# Nanobody substitutions against a phage tail protein

The binder in this study covers an alanine-rich helical surface and the proline-rich C-terminal stretch of a phage tail protein from Hyphomicrobiales. It is a 122-residue nanobody with three binding loops, CDR1, CDR2 and CDR3. Every structure, gain, loss and tie described here is computed rather than measured.

Target: MPWAAANCVSTSPIAGGVEITDDEYRAAIEGIANGKVVSIEGGVFALIDPPMPEHEAPQEPEPAPPTLEDYRAAIRAHVDATAQARLYDNAVSCASYLNSTNPVWAAEAQAFVAWRDAVWAYVFAELDKVQSGQREQPTVEQFVAELAAAVPMEWPP

Starting nanobody: QVQLQESGGGLVQAGGSLRLSCAASGTSFSILLAGWYRQAPGKERELVASILSDGNTIYADSVKGRFTISRDNAKNTVYLQMNSLKPEDTAVYYCAVLTYERSGRPRVKWYWGQGTQVTVSS

Backbone model:
Amino acid sequence: MPWAAANCVSTSPIAGGVEITDDEYRAAIEGIANGKVVSIEGGVFALIDPPMPEHEAPQEPEPAPPTLEDYRAAIRAHVDATAQARLYDNAVSCASYLNSTNPVWAAEAQAFVAWRDAVWAYVFAELDKVQSGQREQPTVEQFVAELAAAVPMEWPP
Amino acid sequence: QVQLQESGGGLVQAGGSLRLSCAASGTSFSILLAGWYRQAPGKERELVASILSDGNTIYADSVKGRFTISRDNAKNTVYLQMNSLKPEDTAVYYCAVLTYERSGRPRVKWYWGQGTQVTVSS
Repeated sequence: MPWAAANCVSTSPIAGGVEITDDEYRAAIEGIANGKVVSIEGGVFALIDPPMPEHEAPQEPEPAPPTLEDYRAAIRAHVDATAQARLYDNAVSCASYLNSTNPVWAAEAQAFVAWRDAVWAYVFAELDKVQSGQREQPTVEQFVAELAAAVPMEWPP
Repeated sequence: QVQLQESGGGLVQAGGSLRLSCAASGTSFSILLAGWYRQAPGKERELVASILSDGNTIYADSVKGRFTISRDNAKNTVYLQMNSLKPEDTAVYYCAVLTYERSGRPRVKWYWGQGTQVTVSS
């Protein structure tokens, strides 16, 4: 009289196993050959699929949330790019023309400095709103886009 | 919104003086940069003088030593004192201010006056 236990069958008694019929024994041999495993849960013989192994590769860490420095760096990059679009080397270079003997360059530098200061006034006002719960924190990219729309650079005529 | 009121133009003889005023009004704003531009008939608009919020000033070469720009922050008013006027100074003079408005949605914007005629006769 054959016997079954977890993951095995035998023609001899198995400790903690259950007696099975000859038909069940043949089904188990065929099932094991086709990738099934023997179960005796609740004292009931069954052929089940193997449990799926939990050996998937570890998931990559989620990206860290942006820091205040990530925002500051992106804003500085926007300010520099604005000067560069006017063919200045960067924001510091553009601002250095405040006292230029060329009145066109001096006027551009004045407007740029005024705009740059307004950029940071906007940034600090919006940071205060985030910190006081008055607005949700935007992504860095969303914030730079809104900054460009709210505080556009307008060069003198 | 910010509104500008210009005054002080008119007719003057060469060598005379005029003082232009530009008063800005509105809610919850500050003036970042203010200036005077002029346009004579058949010519392009040109910067005459400008003043930054920290007091830094710029003048066109043609007006240096004759014109003085100033601002009164308490009144939100910008002045152009024009001395030793020449017929070549005849133009429409425009006030322009770059503002930062904090009421409602914050924004930075240029506002322009309607212009005031200055005519210098010989």

Residues are numbered sequentially along each chain, not by an antibody scheme. Each candidate is built from and compared with the baseline, the best design so far.

## L52F

Problem: Evaluate how L52F in CDR2 affects the starting binder.

Solution: It probably underperforms the baseline by a wide margin. Binder L52 rests against target V113 and A114, whereas the phenylalanine variant has no reliable docking position. The rigid ring may be too large for this spot.

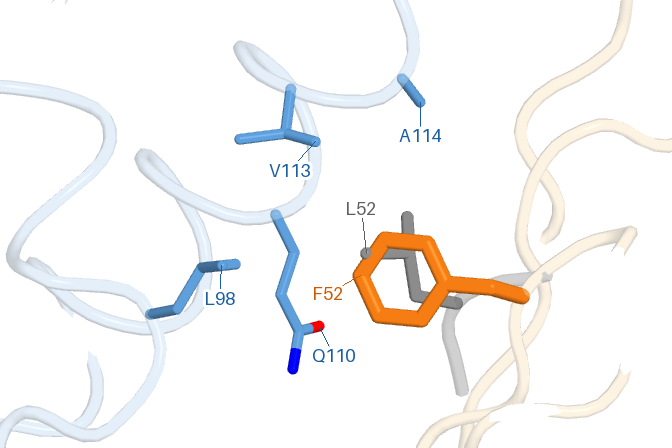
L52F near target Q110, V113 and A114, with the old side chain gray, the new one orange and target residues blue. Each close-up shows one of several predicted models, with close polar atoms joined by dashes; some don't hold up in repeat predictions, and the text doesn't count them.

## L33P, N56G and W110Y

Problem: Would ordering L33P, N56G and W110Y together give a better binder?

Solution: No, a far worse one is predicted. In the baseline, binder L33 touches target Q110 and A111, binder N56 hydrogen-bonds to target N99 and Q110, and binder W110 engages target E154. With all three loops altered, no convincing complex emerges, and no single substitution can be blamed.

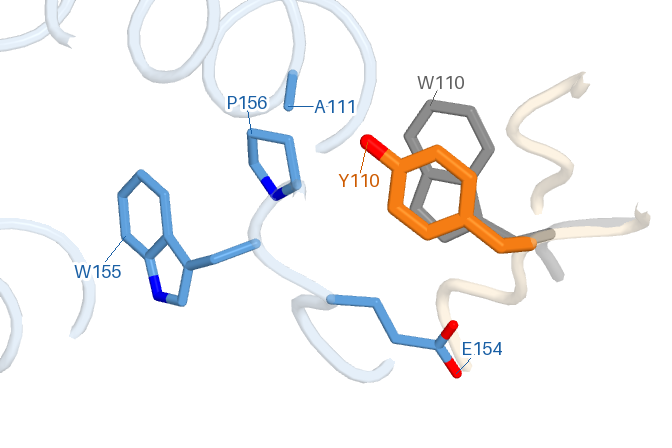
W110Y beside target E154, W155 and P156.

## I58T

Problem: Tag the I58T candidate as better, worse or a tie.

Solution: Worse, by a large predicted margin. In CDR2, I58 lies against target A106 and Q110. Threonine is smaller and more polar, so it may cover this patch poorly, although its placement is uncertain.

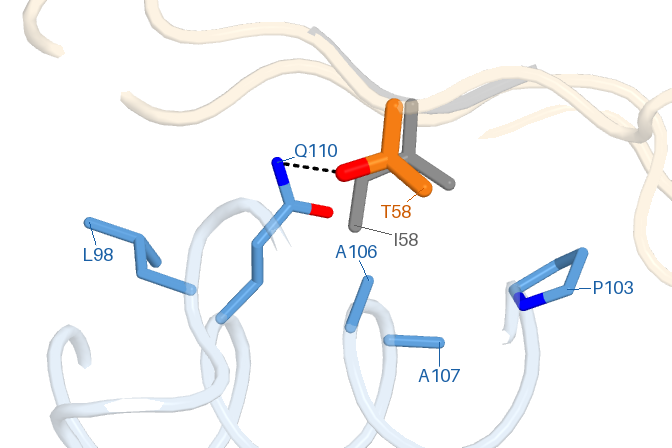
I58T near target A106, A107 and Q110.

## L32I, L33I and T57L

Problem: Evaluate L32I, L33I and T57L together against the baseline.

Solution: The candidate probably underperforms. The two CDR1 leucines cover target Q110, A111 and A114, while binder T57 only grazes Q110. Isoleucine branches closer to the backbone and might fit the helix less well, but without a dependable pose the cause stays open.

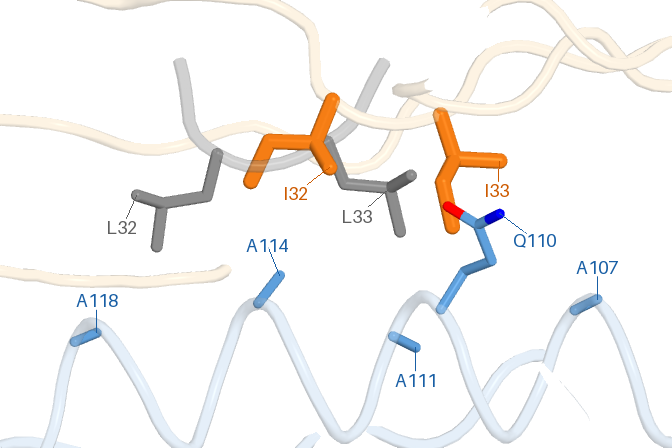
L32I and L33I facing target Q110, A111 and A114.

## L33Y

Problem: Would ordering L33Y improve on the baseline?

Solution: No, the expected result is a much worse binder. The variant cannot be placed with confidence. Binder L33 meets the helix at target Q110 and A111, where there may be little room for a bulky ring with a hydroxyl group.

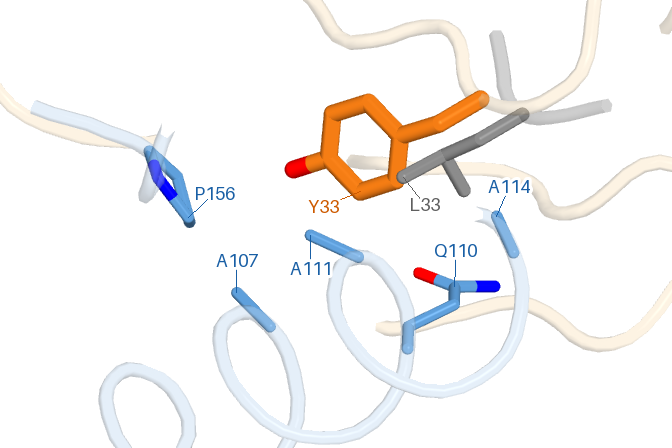
L33Y near target A107, Q110 and A111.

## W110Y

Problem: Tag W110Y alone as better, worse or a tie.

Solution: Worse, according to the prediction. In CDR3, W110 leans on target E154 and hydrogen-bonds to its backbone. Tyrosine's position is unresolved, but its smaller ring and differently placed donor may be unable to do both jobs.

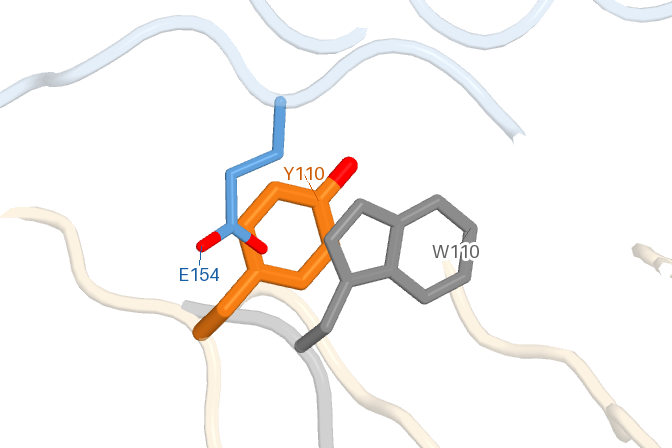
W110Y beside target E154.

## L32F

Problem: Evaluate how L32F affects the binder.

Solution: It probably falls far below the baseline. Binder L32 touches target A114, and the variant has no trustworthy bound arrangement. Alanine allows a close approach, which plausibly suits leucine better than a larger ring.

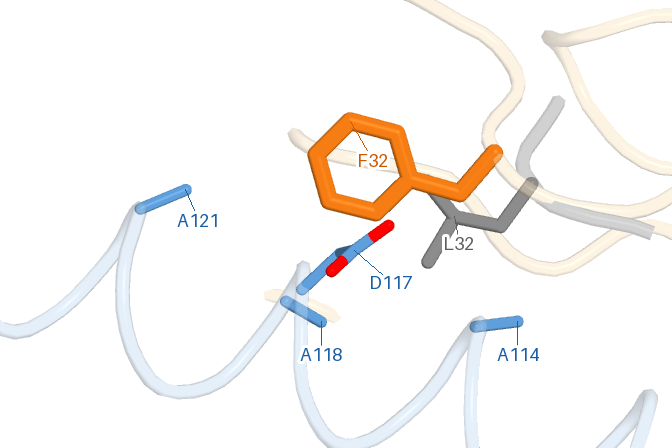
L32F near target A114, D117 and A118.

## I58Y

Problem: Would ordering I58Y give a better binder?

Solution: No, a roughly equivalent one is predicted, so I58 stays. Tyrosine keeps the contacts with target A106 and Q110 and reaches N99, while binder L47 now touches target A107. However, binder N56 loses its hydrogen bonds to target N99 and Q110. Extra packing seems to offset the lost polar contacts.

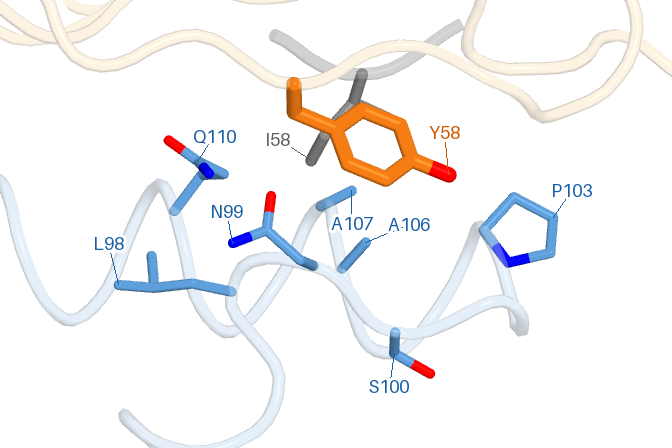
I58Y among target N99, A106, A107 and Q110.

## L33M, N56T and P106M

Problem: Tag the combination of L33M, N56T and P106M as better, worse or a tie.

Solution: Far worse in the prediction, with no clear binding geometry. The substitutions alter the leucine against target Q110 and A111, the asparagine bonded to target N99 and Q110, and the CDR3 proline against target Y122. Threonine may lack the reach of asparagine's amide, but the effects cannot be separated.

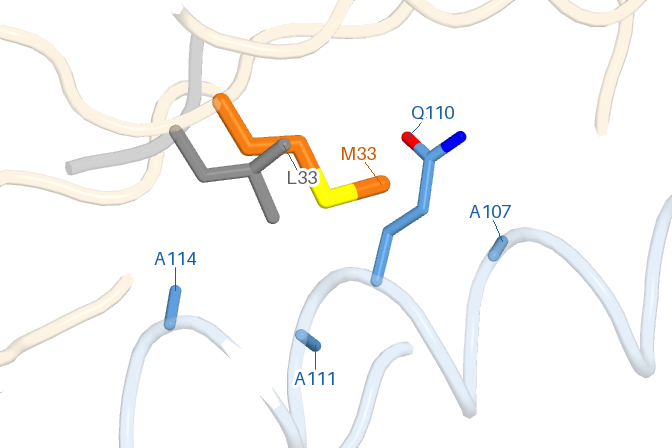
L33M near target Q110, A111 and A114.

## P106V

Problem: Evaluate P106V against the baseline.

Solution: It probably outperforms the baseline by a wide margin, and is carried forward. Binder P106 touches target Y122, whereas valine settles against target P152. Binder R107 takes over the Y122 contact and forms a backbone-to-backbone hydrogen bond with target A150.

Removing proline's ring may let CDR3 rearrange. The gain comes even though binder R107 now sits near another positive charge, target K129.

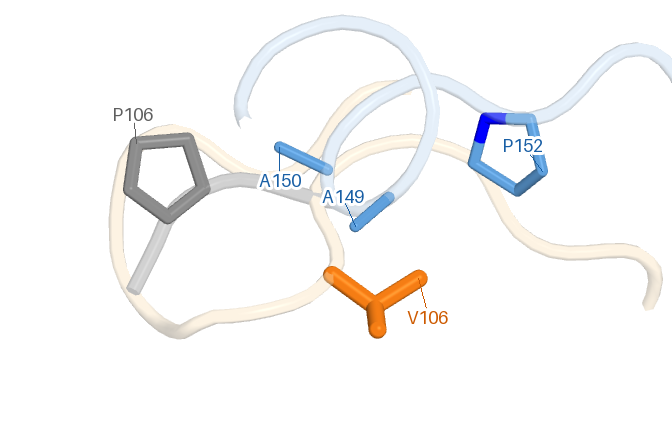
P106V near target A149, A150 and P152.

## L33I, I51D and R107L

Problem: Would ordering L33I, I51D and R107L improve on the P106V baseline?

Solution: No, a far worse binder is expected, and its docking is uncertain. Binder L33 covers target Q110 and A111, and binder R107 lies against target Y122, so two contact points change. Binder I51 hardly reaches the target, but this position usually faces the nanobody core, where a charge could be disruptive. Any benefit from removing the positive charge near target K129 is hidden.

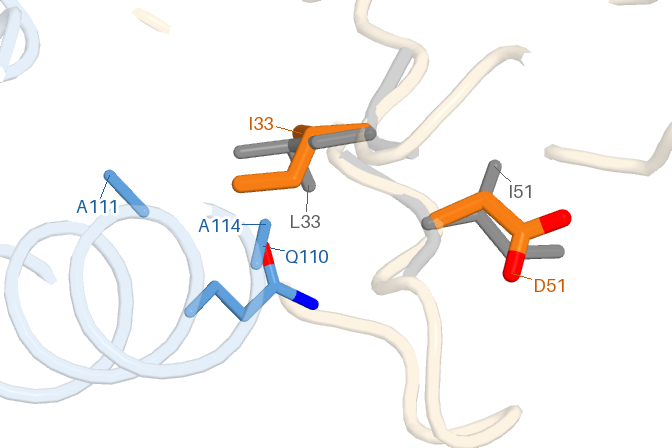
L33I and I51D with target Q110, A111 and A114.

## L98F

Problem: Tag L98F, in the binder's CDR3, as better, worse or a tie.

Solution: Worse, and the computed drop is large. Leucine only brushes target A114, while phenylalanine presses against A114 and W115. However, binder V106 shifts from target P152 to Y122, and binder R107 leaves target Y122 and K129. In this baseline, the rearrangement apparently costs more than the ring gains.

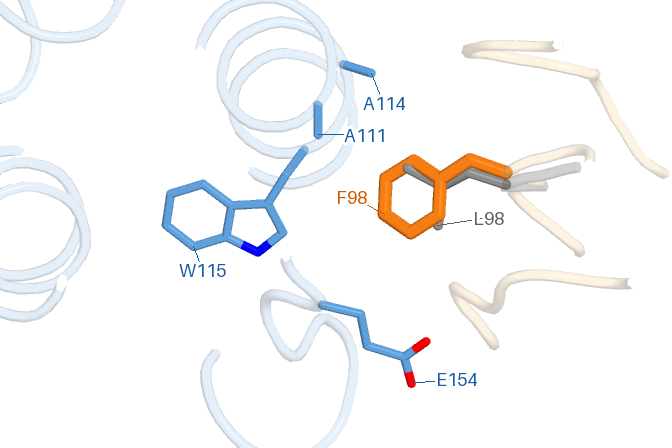
L98F near target A111, A114 and W115.

## V108T

Problem: Evaluate how V108T affects the binder.

Solution: It probably outperforms the baseline, and joins P106V. Threonine is shaped much like valine and preserves the contact with target V151. It also adds a hydrogen bond to the backbone of target P152, a likely source of the gain.

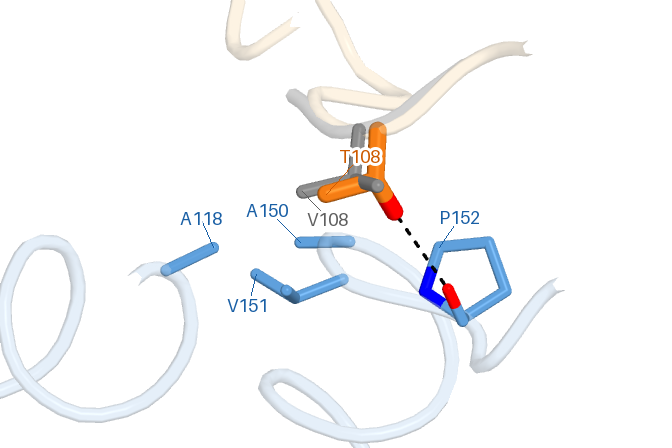
V108T beside target V151 and P152.

## R105G, V106I and R107P

Problem: Would ordering R105G, V106I and R107P together give a better binder?

Solution: No, the prediction is a much worse binder with no settled pose. Binder R105 only skims target A149 and A150, but binder V106 contacts target P152, and binder R107 contacts target Y122, A150 and V151. Proline restricts the backbone and lacks an amide hydrogen, so it could break the backbone bond to A150, though its effect is not isolated.

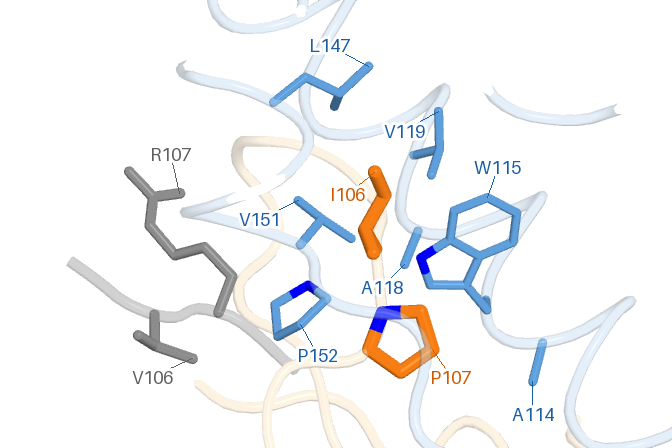
V106I and R107P with target residues including V151 and P152.

## L98F, T99V and R105G

Problem: Tag the combination of L98F, T99V and R105G as better, worse or a tie.

Solution: Better, as modelled, and all three are kept. Binder F98 turns glancing contacts into packing against target A114 and W115, and binder W110 gains target P156. Binder position 99 has no steady target contact before or after, and G105 merely grazes target A150.

This time binder V106 and R107 keep their main contacts. T108, V99 or G105 may help the loop accommodate the ring, but the contacts do not show which.

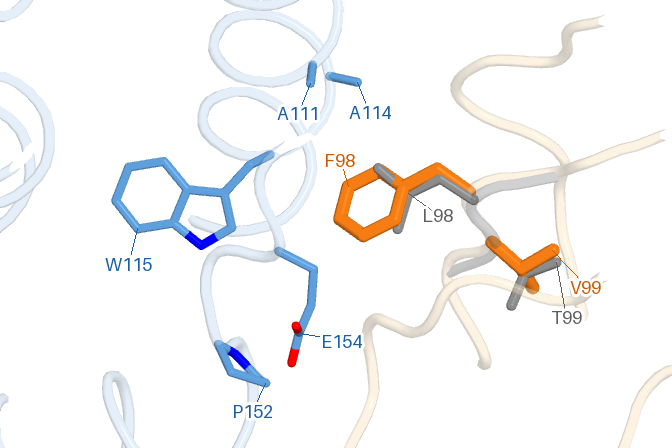
L98F and T99V near target A114, W115 and E154.

## What this target wants from a binder

The best design carries L98F, T99V, R105G, P106V and V108T, all in CDR3. It is predicted to be far better than the start, with a confidently modelled interface.

Final nanobody: QVQLQESGGGLVQAGGSLRLSCAASGTSFSILLAGWYRQAPGKERELVASILSDGNTIYADSVKGRFTISRDNAKNTVYLQMNSLKPEDTAVYYCAVFVYERSGGVRTKWYWGQGTQVTVSS

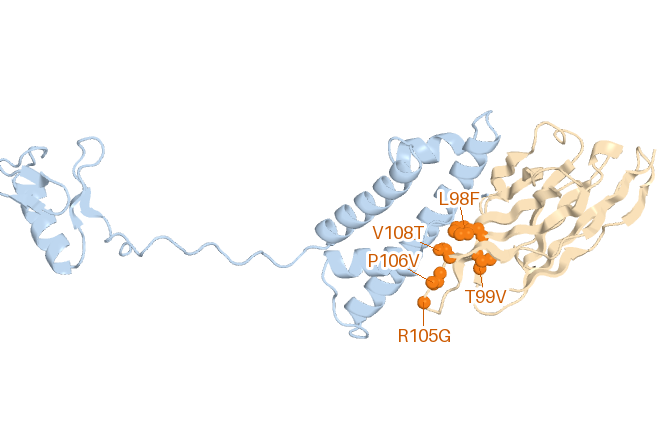
The final complex, with the target pale blue, the binder pale orange and side chains that differ from the start as orange spheres.

Along the target helix from A106 to A114, the predictions favor leucines at binder positions 32, 33 and 52, and a sizeable side chain, isoleucine or tyrosine, at 58. In the best design, polar binder residues S50 and N56 hydrogen-bond to target Q110.

Along the target's C-terminal stretch, they favor nonpolar packing combined with hydrogen bonds to the backbone. Binder V106 rests on target P152, while binder R107, T108 and W110 bond to target A150, P152 and E154, respectively. Framework Y37 and W112 cover target P157, though neither is varied.

The predictions argue against aromatic rings at binder positions 32, 33 and 52, threonine at 58 and tyrosine at 110. They support phenylalanine at 98 only alongside the other CDR3 substitutions, where its added packing leaves the loop's existing contacts in place.